# Designing a Minibinder Against an Archaeal PHD-Type Zinc Finger Protein

The target is the zinc finger PHD-type domain-containing protein from *Ignisphaera aggregans*, or possibly one domain of it.

Target sequence: MELKSLCVICGKHVSDEEIVKCSVCGASMHKSCARDESLLDSEENYLCPYDAMLAALDWFDAIVTTYVSTLDENQKNDILSRLKAYVELLTK

Starting minibinder, 93 residues: GLDHLSPKDRIKARKIILRFLFNKLLKMASKSNSKREIRALFNSYEIYLKQNLGYVKEELEEVEKVDEEIKENVKKILELVKKFKRERRRFLN

Predicted starting complex, target first:
């Protein structure tokens, strides 16, 4: 019996020599698929695409909750248009 | 997402996420030719950073014991705050 690790980015099998794990959920990835040169330091921390997207949404939420009341209607409509494009992308 | 985690694990996760997003911020700032855009990136991240520092303070009050792992993760978050301030000056000055 053999554990099978599939890369969440490319969908192909990941060997023990190439595997890295999402630091939040443990999802398996090839190091090459997850590669993201760190400008901070040499500490390797990886996020899978799902947790990376959730992190970006949390960042956006912090901004929305701080500033939404300051936007005029044209600004709100522009942001809504961009969000609608992402909804369409995610529902295809 | 982090609601299901213990306060200790939430602090660890916040460290990881804050570092990941700061690295993305630095990459976006490095590619930009617009100081207005660069300022907006740093300002928006700072809001998120301050919100997370508030959550870490609450989580520190929730833990039964501040062990060495918690201390190390908090130390890394504070180091990130220092680097954020340094990098903001570097990109905008």
């Amino acid at each position: 019996m053999e554990l099978k690790s599939l890369c969440v980015i490319c969908g192909k099998h990941v060997s023990d020599e190439e595997i890295v794990k999402c630091s939040v959920c443990g999802a398996s990835m090839h190091k090459s698929c997850a590669r993201d040169e760190s400008l901070l330091d040499s500490e390797e921390n990886y996020l899978c695409p799902y947790d990376a997207m959730l992190a970006a949404l949390d960042w956006f939420d912090a901004i929305v909750t701080t500033y939404v009341s300051t936007l005029d209607e044209n600004q709100k409509n522009d942001i809504l248009s961009r969000l609608k494009a992402y909804v369409e992308l995610l529902t295809k | 997402g982090l609601d299901h985690l213990s306060p200790k694990d939430r602090i660890k996760a916040r460290k990881i996420i804050l570092r990941f997003l700061f690295n993305k911020l630095l990459k976006m700032a490095s590619k930009s030719n617009s100081k207005r855009e660069i300022r907006a990136l740093f300002n928006s991240y700072e809001i998120y950073l301050k919100q997370n520092l508030g959550y870490v303070k609450e989580e520190l009050e929730e833990v039964e014991k501040v062990d060495e792992e918690i201390k190390e993760n908090v130390k890394k978050i504070l180091e990130l705050v220092k680097k954020f301030k340094r990098e903001r000056r570097r990109f905008l000055n």

The structures here are computed models, and whether a swap helps, hurts or leaves binding alone is likewise a computed judgement, not a laboratory measurement.

## The inner face of helix 1, and its partner helix 2

What happens when two helix 1 positions of the binder change together, Arg19Gln/Leu21Pro? The double swap ranks lower than the starting design, which stays the reference. In the reference, the binder's Arg19 lies against the target's Leu40 and forms salt bridges with the target's Asp41 and Glu43, while Leu21 nestles against the target's Ala55 and Trp59. With the swaps, the model cannot place either new side chain reliably. Proline is a poor fit inside a helix, which may be part of the trouble, but the pair does not show which swap matters more.

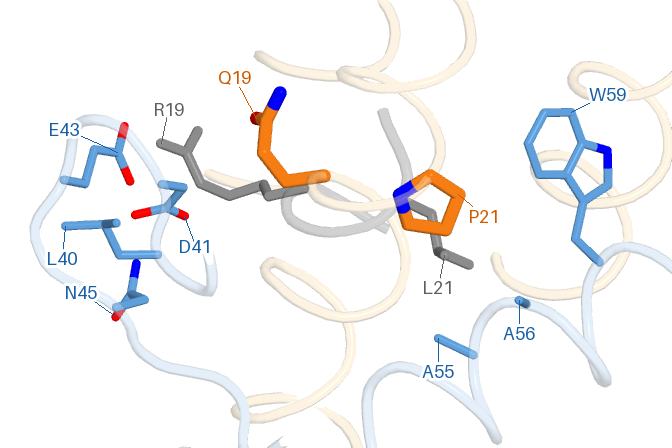
Arg19Gln/Leu21Pro in the binder, with the old side chains in gray, the new ones in orange, and target residues including Leu40, Asp41, Glu43, Ala55 and Trp59 in blue. Throughout, dashed lines are the polar contacts of just the one model drawn; the text goes by what most predictions agree on, which may be fewer bonds.

Can the binder's greasy contacts be reshaped with Ile17Met on helix 1 and Ile47Val on helix 2? This round ranks about level with the reference, so the starting design stays in place. Ile17 touches the target's Ala55; Met17 keeps that contact and adds the target's Val24 and Asp51. Val47 holds all four of Ile47's target neighbours: Ala62, Ile63, Thr66 and Tyr67. Elsewhere, the binder's Ser44 loses a side-chain hydrogen bond to the target's Trp59. The likeliest reading is that one oily side chain stands in for another here, though opposing effects could also cancel.

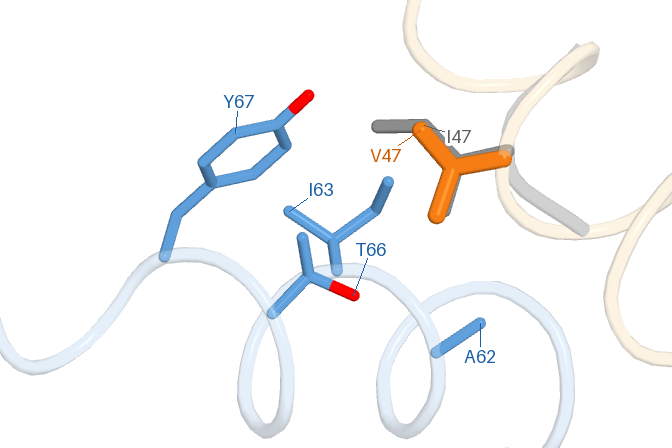
Ile47Val in the binder, beside the target's Ala62, Ile63, Thr66 and Tyr67.

How does helix 1 of the binder take a smaller residue next to a larger one, Leu21Val/Phe22Trp? The pair ranks lower, and the reference is unchanged. Leu21 is the residue resting on the target's Ala55 and Trp59, whereas Phe22 has no lasting contact with the target. Neither replacement gets a dependable position in the model. Valine is shorter than leucine and may fill the space near Trp59 less well, but the tryptophan arrives with it, so the blame cannot be assigned.

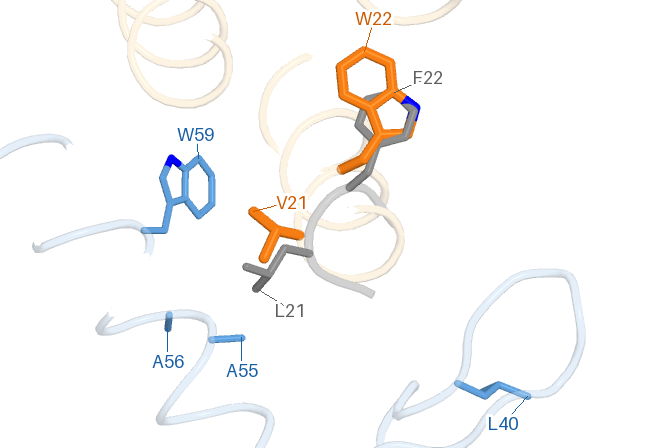
Leu21Val/Phe22Trp in the binder, with the target's Leu40, Ala55, Ala56 and Trp59.

## Helix 2 beside Trp59

Does the hydroxyl group of the binder's Tyr48, on helix 2, matter? Tyr48Phe tests exactly that, and it ranks about the same; the reference is kept. Tyrosine and phenylalanine both lie against the target's Asp58, Trp59 and Ala62. Since the swap removes only the hydroxyl, the ring probably does most of the work at this position.

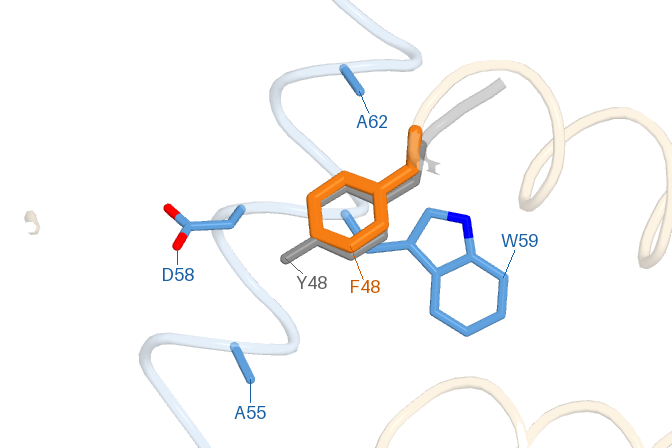
Tyr48Phe in the binder, facing the target's Ala55, Asp58, Trp59 and Ala62.

What if the same patch of helix 2 is altered more heavily, with Ile47Tyr/Tyr48Asn? The design falls far below the reference, which is retained. Before the swaps, the binder's Ile47 sits among the target's Ala62, Ile63, Thr66 and Tyr67, and Tyr48 covers Asp58, Trp59 and Ala62. Afterwards, neither new residue has a trustworthy placement. Asparagine is small and polar, so it cannot replace the ring of Tyr48, while tyrosine is much bulkier than isoleucine. Either change could be responsible, or both.

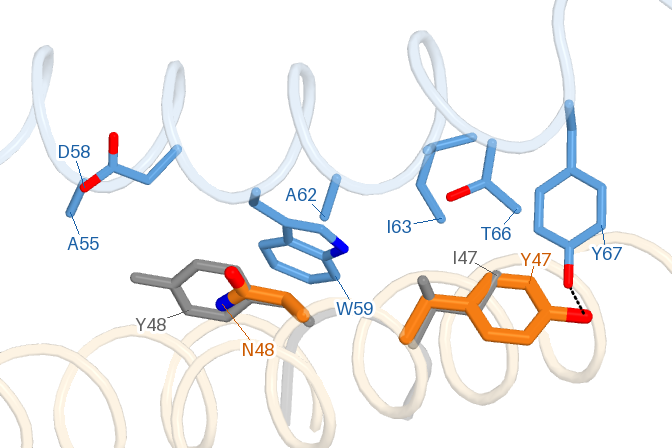
Ile47Tyr/Tyr48Asn in the binder, with target residues including Asp58, Trp59, Ala62, Ile63, Thr66 and Tyr67.

## Helix 3 and the edge of helix 1

Do like-for-like swaps register at the edge of the interface, with Leu26Phe on helix 1 and Lys83Arg on helix 3? They leave the ranking essentially where it was, and the reference carries on. The binder's residue 26 touches the target's Leu39 as either leucine or phenylalanine. Lys83 makes only glancing contact with the target's Leu39 and Leu40, and Arg83 settles more firmly on Leu40. Both swaps preserve the general character of the side chain, which fits the small effect.

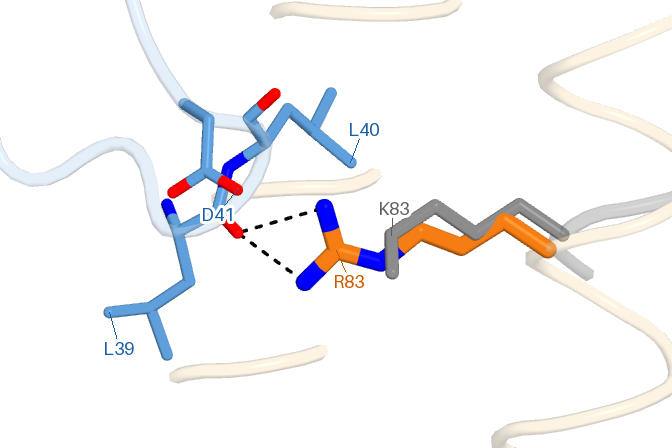
Lys83Arg in the binder, near the target's Leu39, Leu40 and Asp41.

Could an aromatic ring serve on helix 3, where the binder has a lysine, through Lys76Tyr? This one ranks lower, so the reference does not move. In the reference, Lys76 only grazes the target's Glu43, and the model gives Tyr76 no reliable position. Tyrosine lacks lysine's positive charge, which could matter beside an acidic residue, but so slight a starting contact does not fully explain the drop.

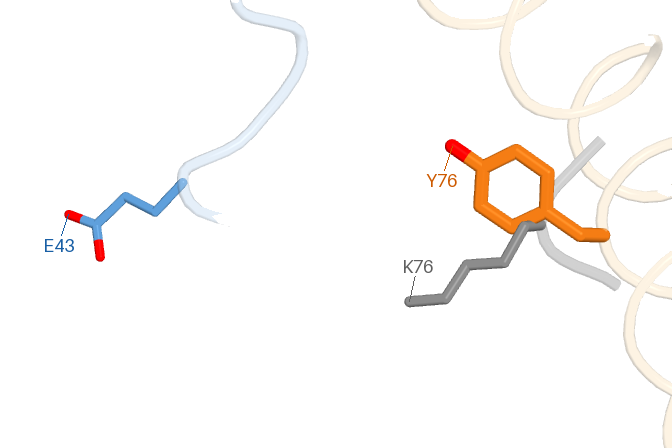
Lys76Tyr in the binder, next to the target's Glu43.

## Helix 1 near Asp36

What do Phe22Val/Lys27His do together on the binder's helix 1? They rank lower than the reference, which remains the starting design. Phe22 has no lasting target contact to lose, while Lys27 forms a salt bridge with the target's Asp36. Neither Val22 nor His27 is placed with any certainty. Histidine is a less dependable positive charge than lysine, yet the contacts alone do not settle which swap does the harm.

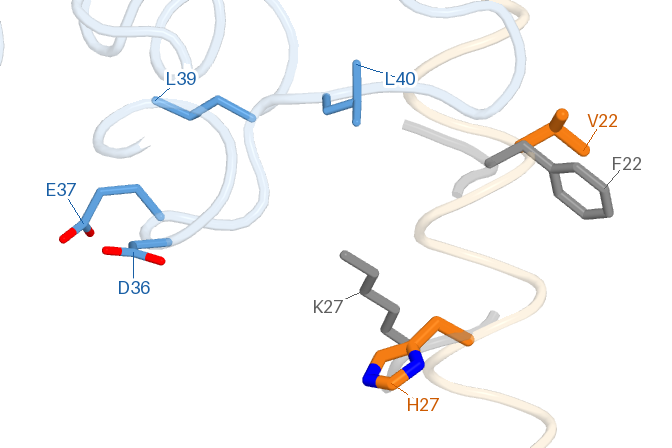
Phe22Val/Lys27His in the binder, with the target's Asp36, Glu37, Leu39 and Leu40.

How do Leu21Ile/Lys24Pro, also on helix 1, compare? They too rank lower, and the reference stands. The binder's Leu21 gives up its modelled place against the target's Ala55 and Trp59, and Lys24 its salt bridge with the target's Asp36; neither replacement is positioned reliably. Proline removes the charge and also suits the middle of a helix badly, so it is a plausible culprit. Leu21Ile changes at the same time, however, and is not cleared.

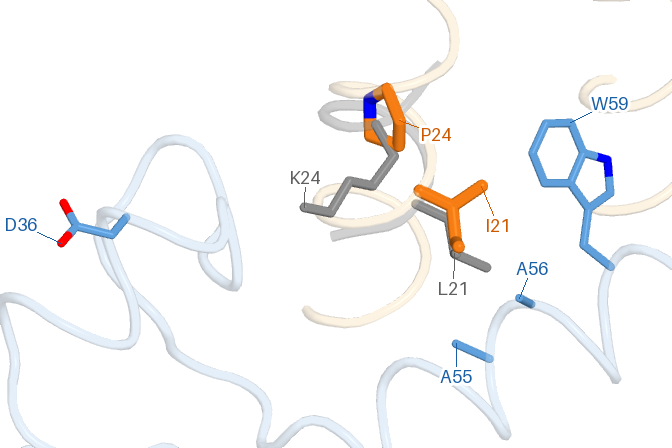
Leu21Ile/Lys24Pro in the binder, with the target's Asp36, Ala55, Ala56 and Trp59.

Is the salt bridge between the binder's Lys27 and the target's Asp36 needed at all? Lys27Leu, tried alone, ranks about the same, and the reference is kept. Leu27 has no lasting contact with the target, so the salt bridge disappears without a visible penalty. That suggests this charge pair contributes little to the predicted binding.

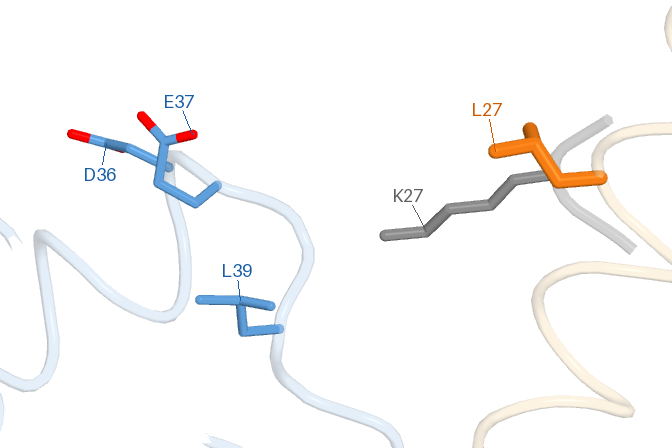
Lys27Leu in the binder, near the target's Asp36, Glu37 and Leu39.

## The loop from Leu39 to Glu43

What happens if the charge at the binder's position 19, on helix 1, is reversed with Arg19Asp? The swap ranks far higher and becomes the new reference. This is surprising on charge alone: Arg19 has salt bridges with the target's Asp41 and Glu43, and Asp19 now sits close to Asp41, a like charge. But the Asp19 side chain also hydrogen-bonds to both the backbone and the side chain of the target's Ser42, while the binder's Lys15 picks up a salt bridge with Asp41. A short acceptor facing Ser42, with a lysine nearby to answer the acid, may outweigh the repulsion.

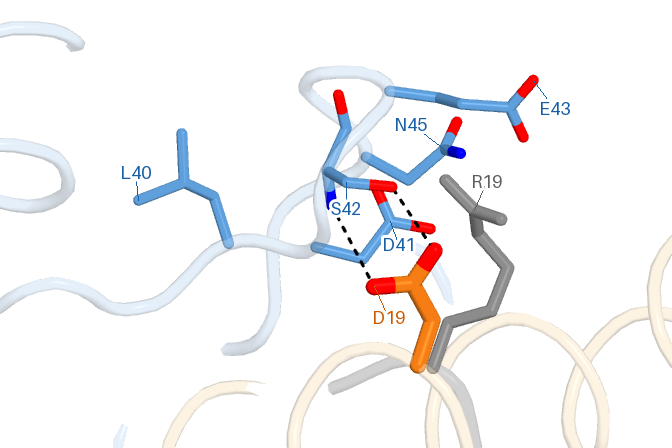
Arg19Asp in the binder, with the target's Leu40, Asp41, Ser42, Glu43 and Asn45.

Can the binder gain from Phe20Tyr on helix 1 and Gln51Arg on helix 2? The pair ranks higher, and both swaps are carried forward. Tyr20 keeps Phe20's contacts with the target's Leu39, Asp41, Leu47 and Ala52, and adds Leu40. Gln51 has only faint contact with the target's Ala62 and Thr65, whereas Arg51 lies against Ala62 and forms a salt bridge with the target's Asp61. The new pairing of opposite charges is an attractive explanation, though this round alone cannot divide the credit.

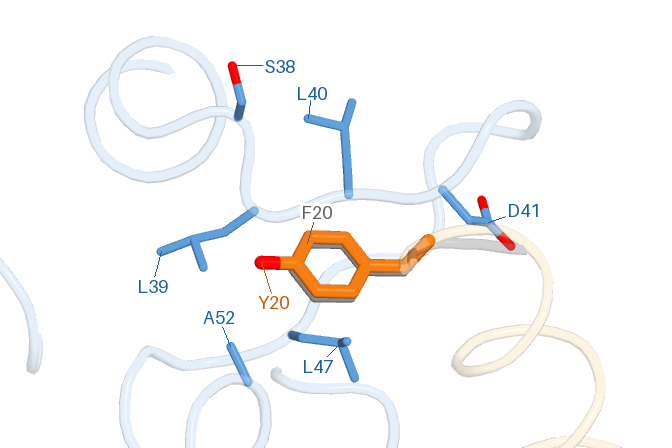
Phe20Tyr in the binder, among target residues including Leu39, Leu40, Asp41, Leu47 and Ala52.

Does position 76 on helix 3 of the binder need its charge, or only its length? Lys76Met ranks far lower, and the reference is unchanged. In the present reference, Lys76 both rests on the target's Glu43 and forms a salt bridge with it. Met76 keeps the touch but cannot supply the charge. Two neighbouring contacts also vanish: the binder's Lys15 loses its salt bridge with Glu43, and Tyr20 its contact with Asp41. Losing a positive charge beside an acidic loop is the simplest reading.

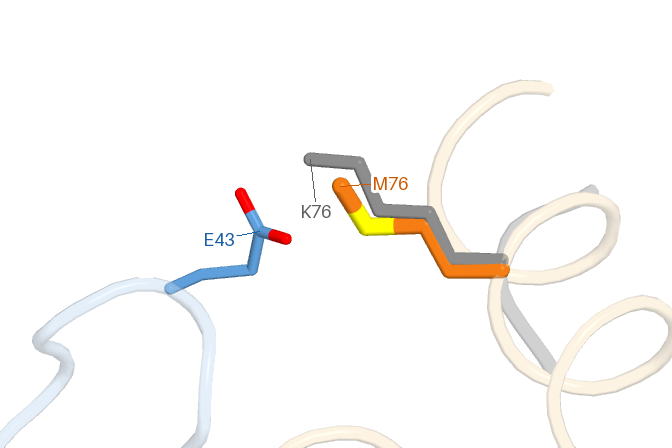
Lys76Met in the binder, beside the target's Glu43.

## Position 51 and the loop-facing side of helix 1

Is Arg51, on helix 2 of the binder, valued for its charge or for its bulk? Arg51Met drops far below the reference, which keeps its arginine. Met51 still lies against the target's Ala62, but the salt bridge with the target's Asp61 is gone. The binder's Ile16 and Tyr20 also lose contact with the target's Asp41. Because the greasy contact survives and the charge does not, the charge looks like the important part.

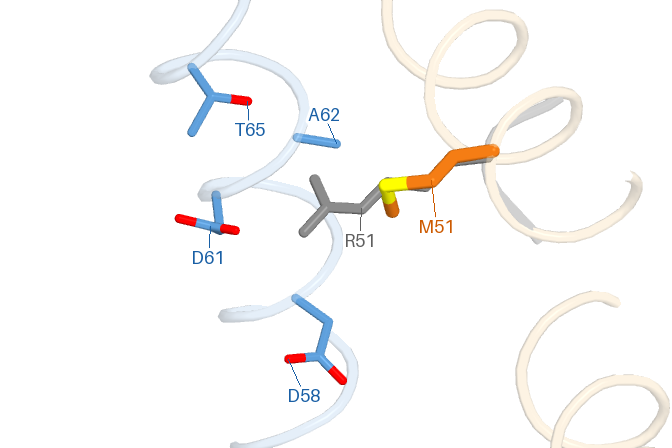
Arg51Met in the binder, with the target's Asp58, Asp61, Ala62 and Thr65.

What do Asn23Leu on helix 1 and Glu59Asp on helix 2 bring to the binder? Together they rank higher, and the design carrying both becomes the reference. Asn23 scarcely meets the target's Asp41 and Ser42 in the previous reference; Leu23 rests against both. Residue 59 has no lasting contact with the target before or after, and it stays acidic. The larger contact at position 23 may help, but leucine is not an obvious match for such polar neighbours, and the pair was not separated.

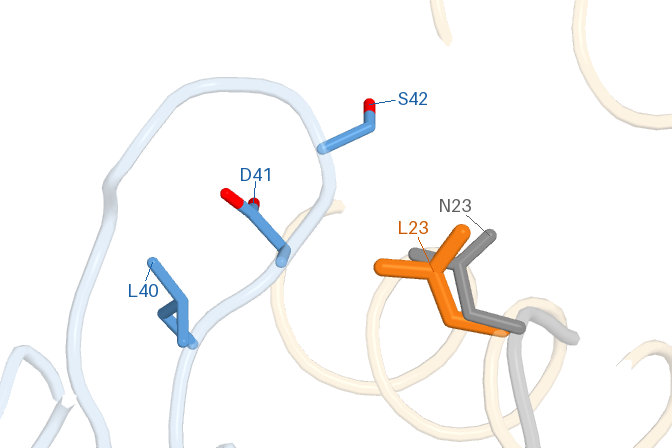
Asn23Leu in the binder, with the target's Leu40, Asp41 and Ser42.

## Trp59 and its surroundings, revisited

Can helix 2 of the binder trade its large and small residues around, with Ile47Phe/Tyr48Ser? The result ranks far lower, and the reference holds. Phe47 keeps the target's Thr66 and Tyr67 but loses Ala62 and Ile63. Ser48 keeps only Trp59 of Tyr48's three neighbours, Asp58, Trp59 and Ala62. The binder's Leu25 gains contact with Trp59 and Asn52 a hydrogen bond to Asp58, yet Ile16 and Tyr20 lose contacts elsewhere. Serine has no ring to cover this surface, which probably hurts, although the share due to Phe47 is unknown.

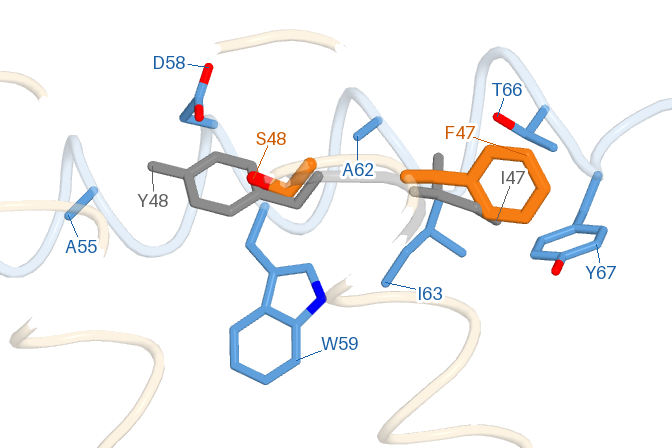
Ile47Phe/Tyr48Ser in the binder, with target residues including Asp58, Trp59, Ala62, Ile63, Thr66 and Tyr67.

What about removing polar groups from two helices of the binder at once, with Lys24Leu/Tyr45Phe? This pair also ranks far lower and is set aside. In the current reference, the Lys24 side chain hydrogen-bonds to the backbone of the target's Ser38, and Tyr45 lies against the target's Trp59. Neither new residue has a believable placement. Leucine cannot make Lys24's hydrogen bond, a plausible cost, but the contribution of Tyr45Phe remains open.

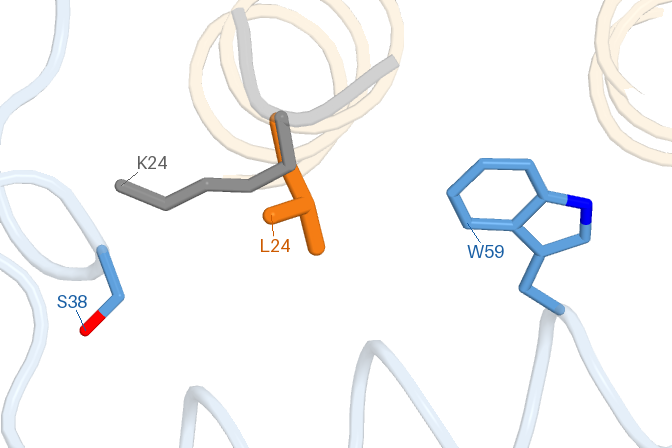
Lys24Leu in the binder, with the target's Ser38 and Trp59.

Do Leu21Ile on helix 1 and Lys76Leu on helix 3 suit the binder any better? They rank far lower, so the reference stays. Ile21 still touches the target's Ala55 and Trp59, just as Leu21 does. Leu76, by contrast, has no lasting contact, and the salt bridge with the target's Glu43 is lost. The binder's Tyr20 also lets go of the target's Leu40 and Asp41. The missing charge at position 76 is the more visible change, though the two swaps are not isolated.

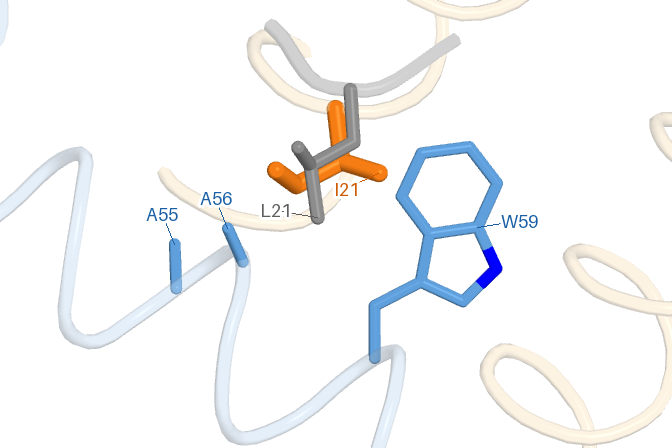
Leu21Ile in the binder, against the target's Ala55, Ala56 and Trp59.

## What this target wants from a binder

The best design overall is the one carrying Arg19Asp, Phe20Tyr, Asn23Leu, Gln51Arg and Glu59Asp, and it ranks far higher than the start.

Best design: GLDHLSPKDRIKARKIILDYLFLKLLKMASKSNSKREIRALFNSYEIYLKRNLGYVKEDLEEVEKVDEEIKENVKKILELVKKFKRERRRFLN

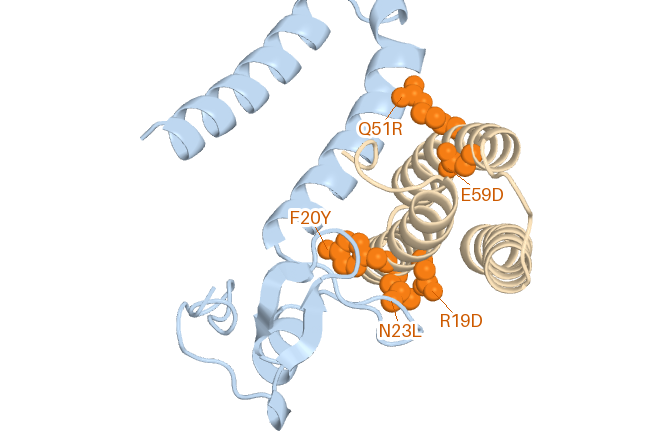
The whole complex, with the target in pale blue, the binder in pale orange, and the side chains that differ from the start as orange spheres.

The predictions favor a binder that covers the target's Trp59 with greasy and aromatic side chains and meets its acidic residues with well-placed positive charges. On helix 2, position 48 wants an aromatic ring, with or without a hydroxyl. Position 47 seems to suit a compact, branched, oily residue: valine passes for isoleucine, while the designs with an aromatic there fall, always alongside a change at 48. On helix 1, leucine at position 21 is the safest choice, since every design that replaces it ranks lower, though never with that swap alone.

Charge needs to be judged place by place. Lysine at 76, facing the target's Glu43, and arginine at 51, facing Asp61, both look valuable, and exchanging either for methionine costs a great deal. Lysine at 27 appears dispensable, despite its salt bridge with Asp36. Lysine at 24 is worth keeping, with less certainty. At position 19, aspartate is strongly favored because it can hydrogen-bond to Ser42, even with acids close by. Tyrosine at 20 and leucine at 23 come with gains, but each arrived with a partner swap.

What to avoid, then, is proline within helix 1, small polar residues in place of the ring at 48, and uncharged side chains at 51 and 76. A salt bridge in a model is a reason to test a residue, not proof that it matters.